Side-chain recognition between a nanobody and a DUF2750 protein

The starting design was a nanobody (VHH) modelled against a DUF2750 domain-containing protein from Rhizobiaceae. All structures and binding outcomes here were predicted by computer, not measured.

Target: MSLVAAHTHAFFNEVTQSGFVWTIRDEAGFPTSTNQSNEAAMPFWSSEIRARRIVDQVPAYRGFIPHKLPVEVFLDRWLQGLEQDNVRVGINWSGVRATGFDIAPADVRRRLHSASTR

Starting nanobody: EVQLVESGGGLVQPGGSLRLSCAASGFSVGFSYMYWVRQAPGKGLEWVSEISGYDDTTKYPDSVKGRFTISRDNAKNTLYLQMNSLRPEDTAVYYCAKGKFFLSGGNIAYRGQGTLVTVSS

A model of the two together, with the target as the first chain:
Amino acid sequence: MSLVAAHTHAFFNEVTQSGFVWTIRDEAGFPTSTNQSNEAAMPFWSSEIRARRIVDQVPAYRGFIPHKLPVEVFLDRWLQGLEQDNVRVGINWSGVRATGFDIAPADVRRRLHSASTR
Amino acid sequence: EVQLVESGGGLVQPGGSLRLSCAASGFSVGFSYMYWVRQAPGKGLEWVSEISGYDDTTKYPDSVKGRFTISRDNAKNTLYLQMNSLRPEDTAVYYCAKGKFFLSGGNIAYRGQGTLVTVSS
């Protein structure tokens, strides 16, 4: 299993158990990153520690702070807003280049709903 | 497609009030930064109110703060601007505009055709 696949699996397990999701922000709002295909994604983490590692080690995110969301707010408002703006969900990006999978908001919603009904 | 249609403008005396409406389609007003901007005759665009996409926080420039109130009705997909204590310098064409969910400011290329407010004795 790739490291990226492991981080993606951990995201859904950890969010389901904790009930929280983290992103990062500054005074202007919440950052996105655009891939080579001009597709935008906003990063989210399944724990504060994962988010803090990124703000500490990735120069582009220096000065941002972790921002905690209840999973209900993430599902009910944030995923809909991101979907409307055609912004993907960056899942547990890691490493000095903050890399990882980006998943469509509808798919994230579906996977979290499936996990939460156990 | 995104469409925005403003209404509610008209002629009003100084000190009067008007409520502008902006009917939106093609997106949900509840999940976007939304704006009212205005253009007085011979002037550029001036921002006059903002409501956040993610937490409903509102902002106003000093020129209208305390007199103007932005709001929205998500069930009707409609944005409002309540304008009180109107002054002649508020005379302008008023536009609503759509922003992003997650970022204050940014591109306001999506706006309606506007509604004229004239404040005159």

Numbering is sequential along each chain, not by an antibody scheme. All three binding loops met a target helix spanning Asp76 to Asp85. In CDR1, Phe31 lay across target Arg77, Gln80 and Gly81, while Phe27, Ser28 and Ser32 surrounded target Gln84. In CDR2, Asp56 paired with target Arg77, and Tyr54 leaned on target Phe30 and Trp78. In CDR3, Lys98 paired with target Asp85, Phe101 covered the helix, and Phe102 rested on a neighbouring, largely nonpolar patch. Each variant was built from and compared with the template, the best design up to that point.

1. D55W in CDR2 with F102W in CDR3 was predicted to be tolerated, and the template stood. Trp102 kept phenylalanine's contacts with target Phe30, Thr32, Met42 and Val87 and added Asp85, while Trp55 reached target His67. These gains may have been offset by losses, including Asp56's salt bridge and Tyr54's hydrogen bond to target Arg25.

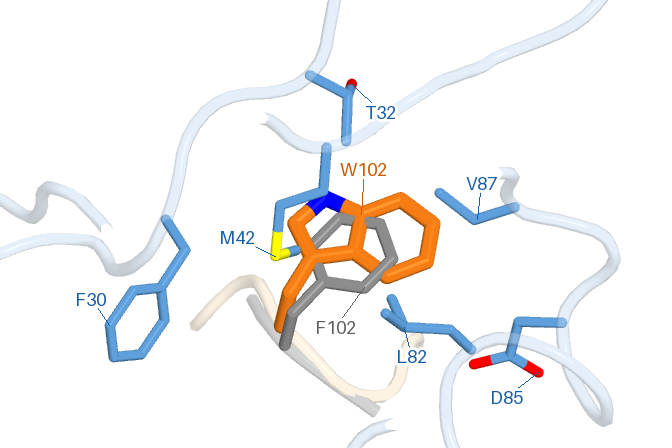
F102W, with the old side chain in gray, the new in orange, and target residues including Phe30, Met42 and Val87 in blue. In every panel, a dashed line is a polar contact in that particular model; only those that persist from model to model count as bonds in the text.

2. With G53Y and D56E in CDR2, computed binding went down sharply. Gly53's backbone and Asp56's carboxylate had both held target Arg77, but the variant could not be placed reliably. A ring replacing glycine may have crowded the loop, or the longer acid may have misaligned the salt bridge.

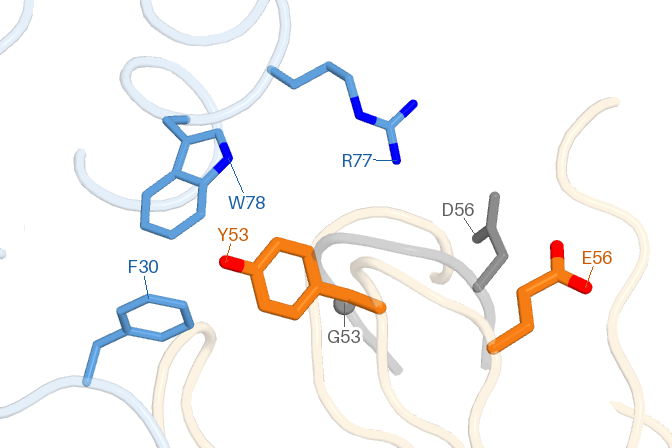
G53Y and D56E beside target Phe30, Arg77 and Trp78.

3. F31W in CDR1 with S104G in CDR3 ranked worse and gave no dependable binding geometry. Phe31 had lain over target Gly81, where the absence of a side chain lets a ring approach the helix, whereas Ser104 had only grazed target Ala28. An oversized indole or a looser CDR3 could have been responsible.

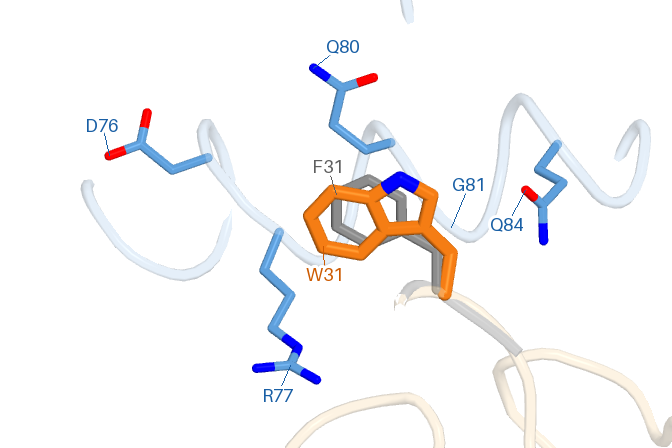
F31W beside target Arg77, Gln80, Gly81 and Gln84.

4. Predicted affinity fell steeply with K100G and F102Y, both in CDR3, and the complex became uncertain. Lys100 had merely brushed target Asp85, so glycine may have mattered through added flexibility. Tyrosine may also have pushed a hydroxyl into the nonpolar patch occupied by Phe102.

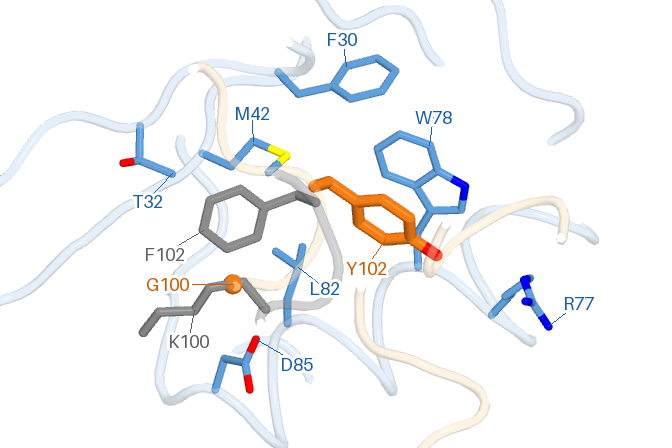
K100G and F102Y with target Phe30, Met42 and Asp85.

5. F31H with Y54E was predicted to be severely damaging, and no trustworthy pose emerged. Both original rings had covered target surface, Phe31 on the helix and Tyr54 against target Phe30 and Trp78. Polar histidine and charged glutamate are costlier to remove from water, a plausible but unconfirmed explanation.

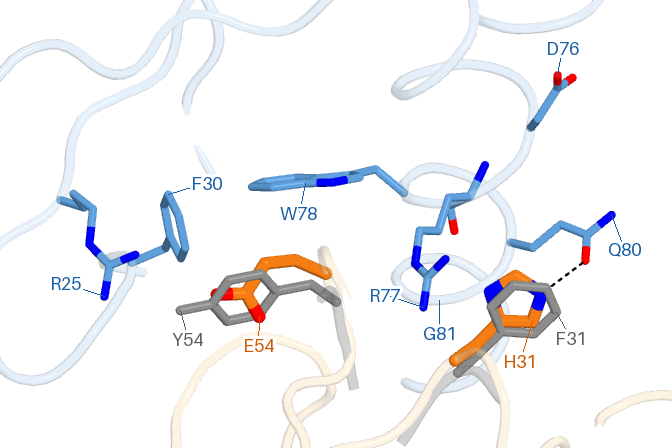
F31H and Y54E with target Arg25, Phe30, Arg77 and Trp78.

6. F31Y with K100P ranked far better and became the template. Tyr31 preserved the packing on target Arg77, Gln80 and Gly81 and the backbone hydrogen bond to Gln84. Pro100, like lysine, scarcely met target Asp85. The unchanged contacts left the gain unexplained, although proline may have stiffened CDR3 in a suitable shape.

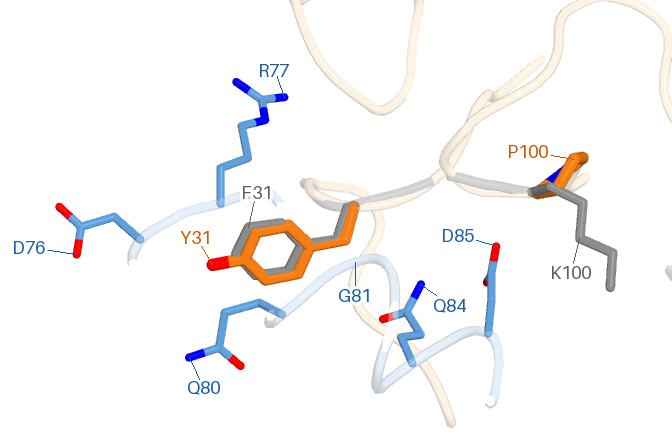
F31Y and K100P with target Arg77, Gly81, Gln84 and Asp85.

7. Computed binding went up with Y33T in CDR1 and A109Q in CDR3, and both were carried forward. Neither position touched the target steadily, before or after. Relative to the template, Lys98 gained a salt bridge to target Asp85, while Gly30 and Leu103 lost contacts, suggesting an indirect effect on loop placement.

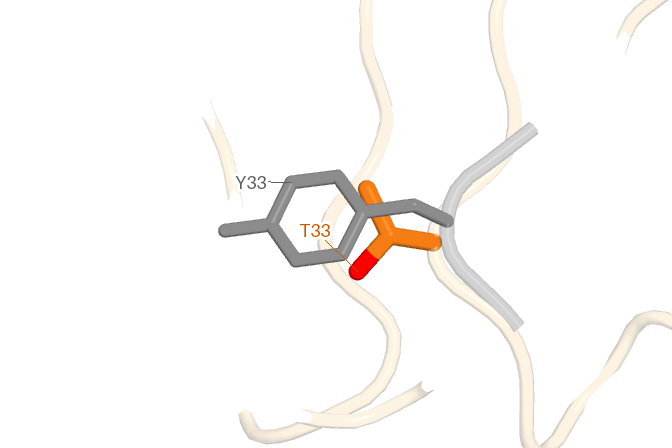
Y33T, with no target residue near enough to be drawn.

8. F27Y in CDR1 with F102L was predicted to be strongly damaging. Tyr27 still lay against target Gln84. Leu102 traded target Thr32, Asp85 and Val87 for Trp78 and Leu82, and two main-chain hydrogen bonds disappeared, from binder positions 102 and 104 to target Phe30 and Ala28. Their loss may explain the decline, though neither substitution was tested alone.

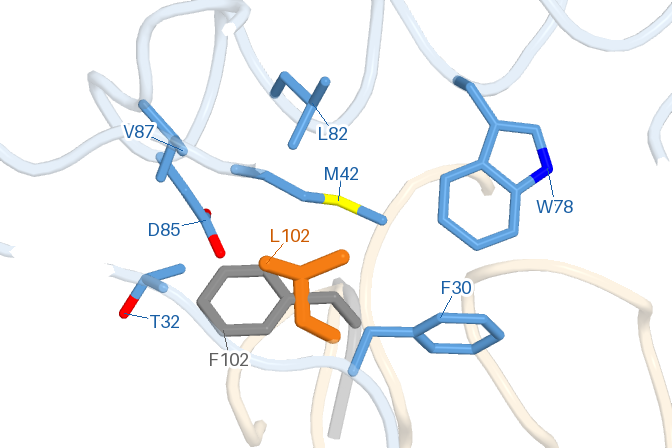
F102L among target Phe30, Met42, Trp78 and Leu82.

9. S28T in CDR1 with Y54F left predicted affinity level and was not retained. Thr28 maintained the backbone bond to target Gln84. Phe54 gave up hydrogen bonds to target Arg25 and Arg77 but stayed against Phe30 and Trp78, suggesting that the ring mattered more than its hydroxyl.

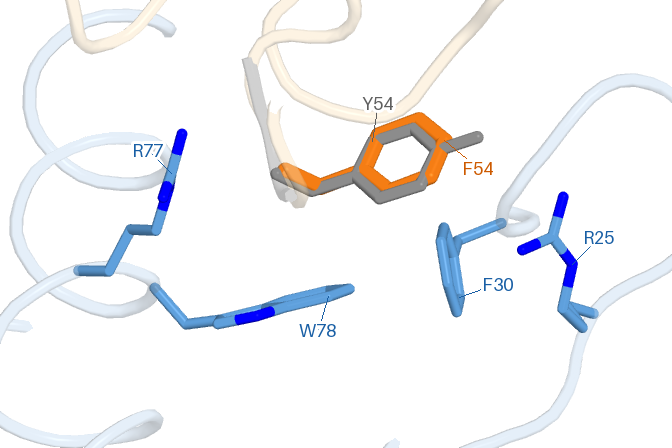
Y54F with target Arg25, Phe30, Arg77 and Trp78.

10. The variant carrying G53L and P100G ranked far worse, with no reliable placement. Leucine may have lacked room where Gly53 had bonded to target Arg77. Replacing proline, which hardly contacted the target, with glycine may also have relaxed CDR3.

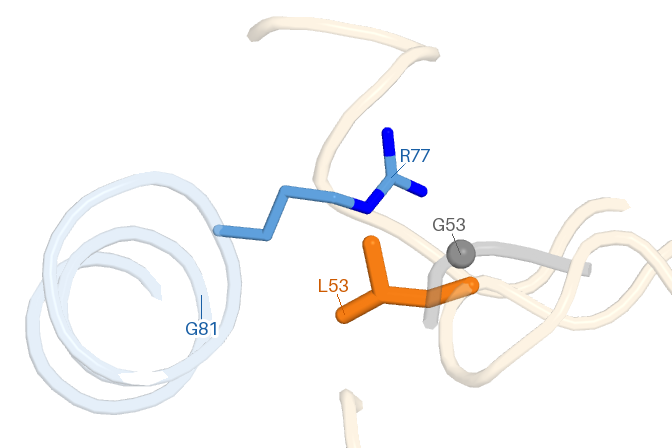
G53L beside target Arg77 and Gly81.

11. With S28N in CDR1 and L103W in CDR3, predicted affinity fell sharply. Asn28 kept the backbone bond to target Gln84, and Trp103 settled on target Ala28, Gly29 and Phe30, which leucine had only skimmed. Phe102 lost touch with target Asp85, but the contacts did not account for so large a drop.

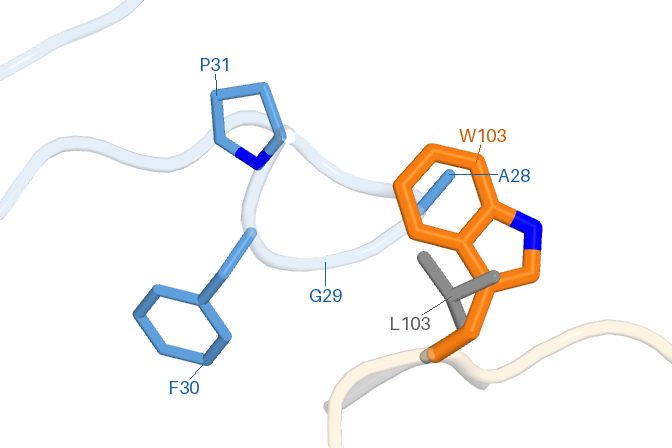
L103W beside target Ala28, Gly29, Phe30 and Pro31.

12. S32A in CDR1 with S52T in CDR2 was predicted to be advantageous, and the pair entered the template. Ala32 surrendered serine's hydrogen bond to target Gln84, while Thr52 remained at the fringe of target Arg77. No new contact explained the gain; better packing within the loops was one possibility.

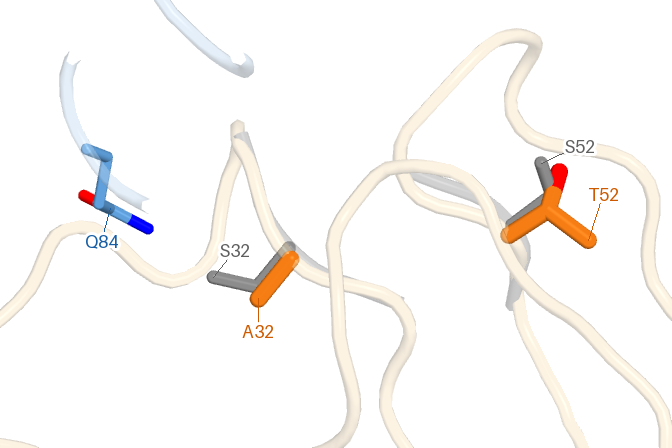
S32A and S52T with target Gln84.

13. Computed binding went down with S28L and L103Y. Leu28 retained the backbone bond to target Gln84, but neighbouring Phe27 lost its packing there. Tyr103 grazed only Ala28 of the target loop that leucine had skimmed. The added bulk apparently loosened one contact without supplying another.

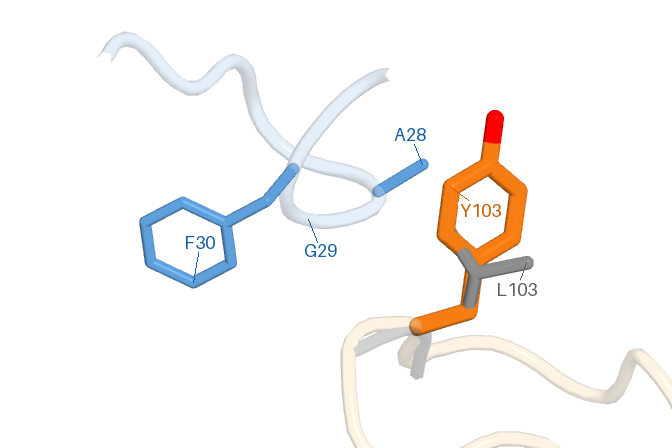
L103Y near target Ala28, Gly29 and Phe30.

14. F27T with the CDR3 substitution F101H ranked far worse. Thr27 replaced packing on target Gln84 with a hydrogen bond. His101 still met target Gly81 and Asp85 but lost Arg77 and Trp78, and Tyr54's backbone released target Arg77. The smaller, polar ring probably covered the helix less well.

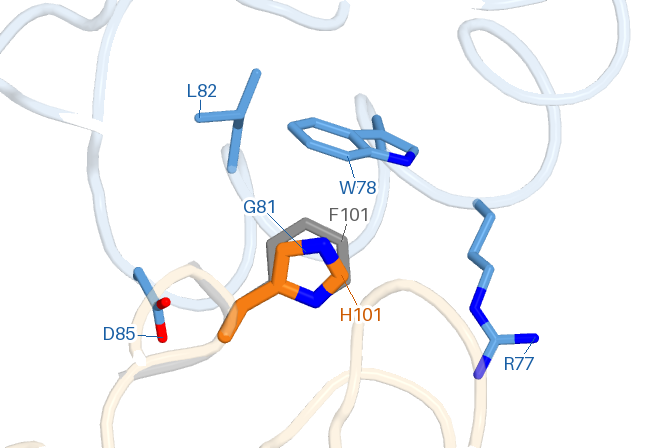
F101H with target Arg77, Trp78, Gly81 and Asp85.

15. S28K and L103R were predicted to be tolerated, leaving the template unchanged. Lys28 made the same backbone bond as serine. Arg103 went beyond leucine's light touch, forming a salt bridge with target Asp26 and a hydrogen bond to the backbone of target Ala28. The cost of desolvating these groups may have cancelled the benefit.

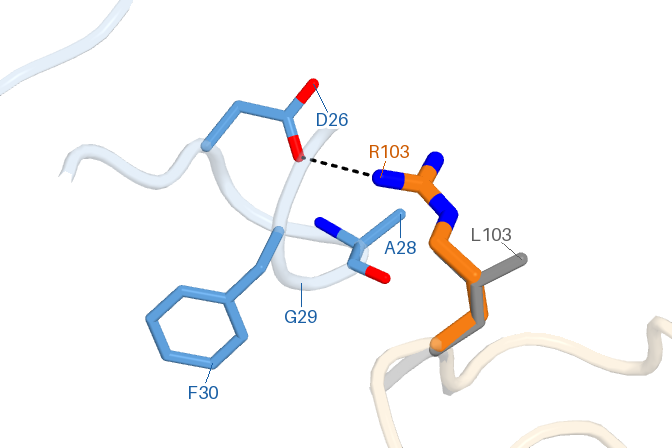
L103R beside target Asp26, Ala28, Gly29 and Phe30.

16. F27I with F102L ranked about level with the template and was not kept. Ile27 took over phenylalanine's packing on target Gln84, while Tyr31 and Tyr54 lost some helix contact. Leu102 again reached target Trp78 and Leu82, now keeping its main-chain bond to target Phe30. Leucine alone therefore seemed an unlikely cause of the decline in variant 8.

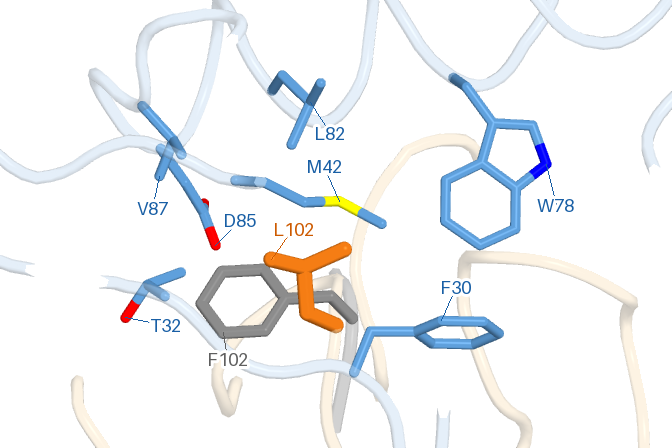
F102L with target Phe30, Thr32, Met42, Trp78 and Leu82.

17. G30I in CDR1 with F101V sent computed binding steeply down. Ile30 gained a backbone bond to target Arg77, but Val101 no longer reached target Arg77 or Trp78. Tyr54 also lost its hydrogen bonds, and Tyr31 its contact with target Gly81. As in variant 14, removing Phe101 may have unsettled its neighbours.

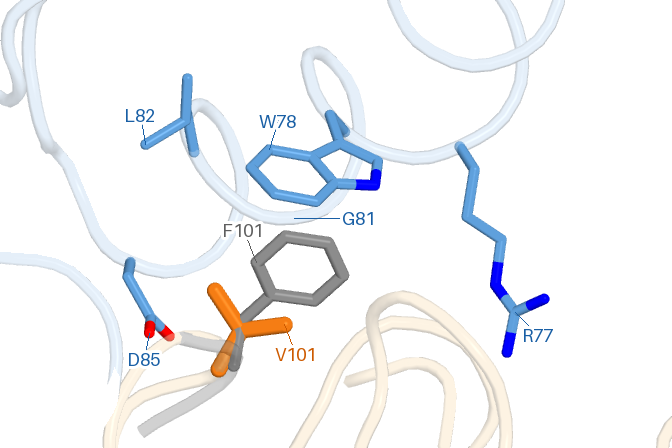
F101V with target Arg77, Trp78, Gly81 and Asp85.

18. With Y54F and F102V, predicted affinity held steady, and the template remained. Phe54 lost only the hydrogen bond to target Arg25. Val102 shed target Thr32, Asp85 and Val87 but kept Phe30 and Met42, along with the main-chain bond to Phe30, which apparently sufficed.

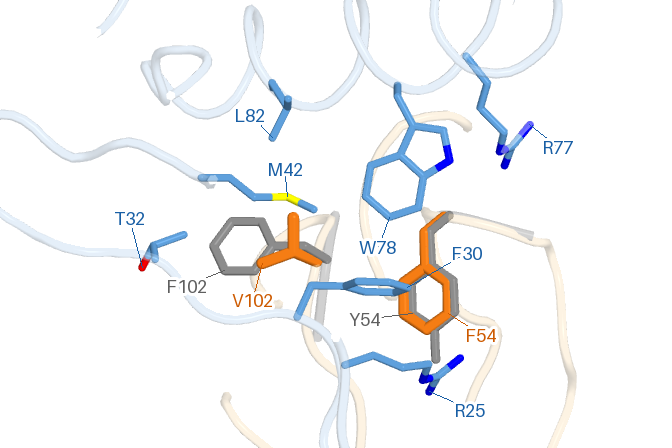
Y54F and F102V with target Arg25, Phe30, Met42 and Trp78.

The best design was variant 12, which combined F31Y, S32A, Y33T, S52T, K100P and A109Q and ranked far better than the start in predicted binding.

Final nanobody: EVQLVESGGGLVQPGGSLRLSCAASGFSVGYATMYWVRQAPGKGLEWVSEITGYDDTTKYPDSVKGRFTISRDNAKNTLYLQMNSLRPEDTAVYYCAKGPFFLSGGNIQYRGQGTLVTVSS

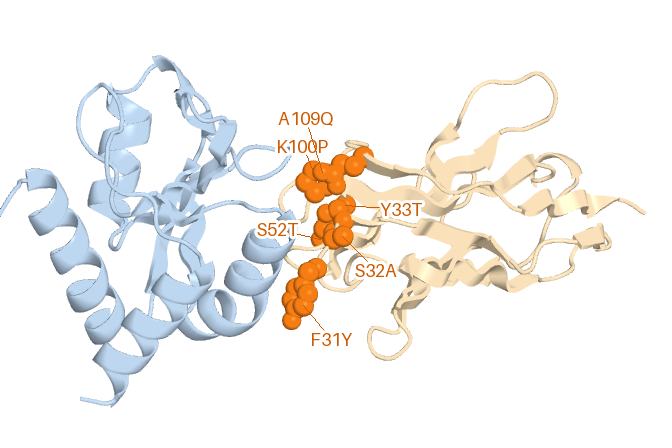
The final complex, with the target pale blue, the binder pale orange and side chains differing from the start as orange spheres.

The predictions favoured aromatic rings at binder positions 31, 54 and 101, covering the target helix around Arg77, Trp78 and Gly81: tyrosine at 31, tyrosine or phenylalanine at 54, and phenylalanine at 101. They also favoured keeping Gly53 and Asp56 against target Arg77. Position 102 accepted nonpolar side chains from valine to tryptophan where its main-chain bond to target Phe30 survived. Pro100, Ala32, Thr33, Thr52 and Gln109 accompanied gains with little direct contact, perhaps by shaping the loops.

Because substitutions came in pairs, individual blame remained tentative. The predictions nevertheless discouraged bulk at binder position 53, glycine at 100, smaller residues at 101, histidine or tryptophan at 31, glutamate at 54, tyrosine at 27 or 102, and large aromatic side chains at 103.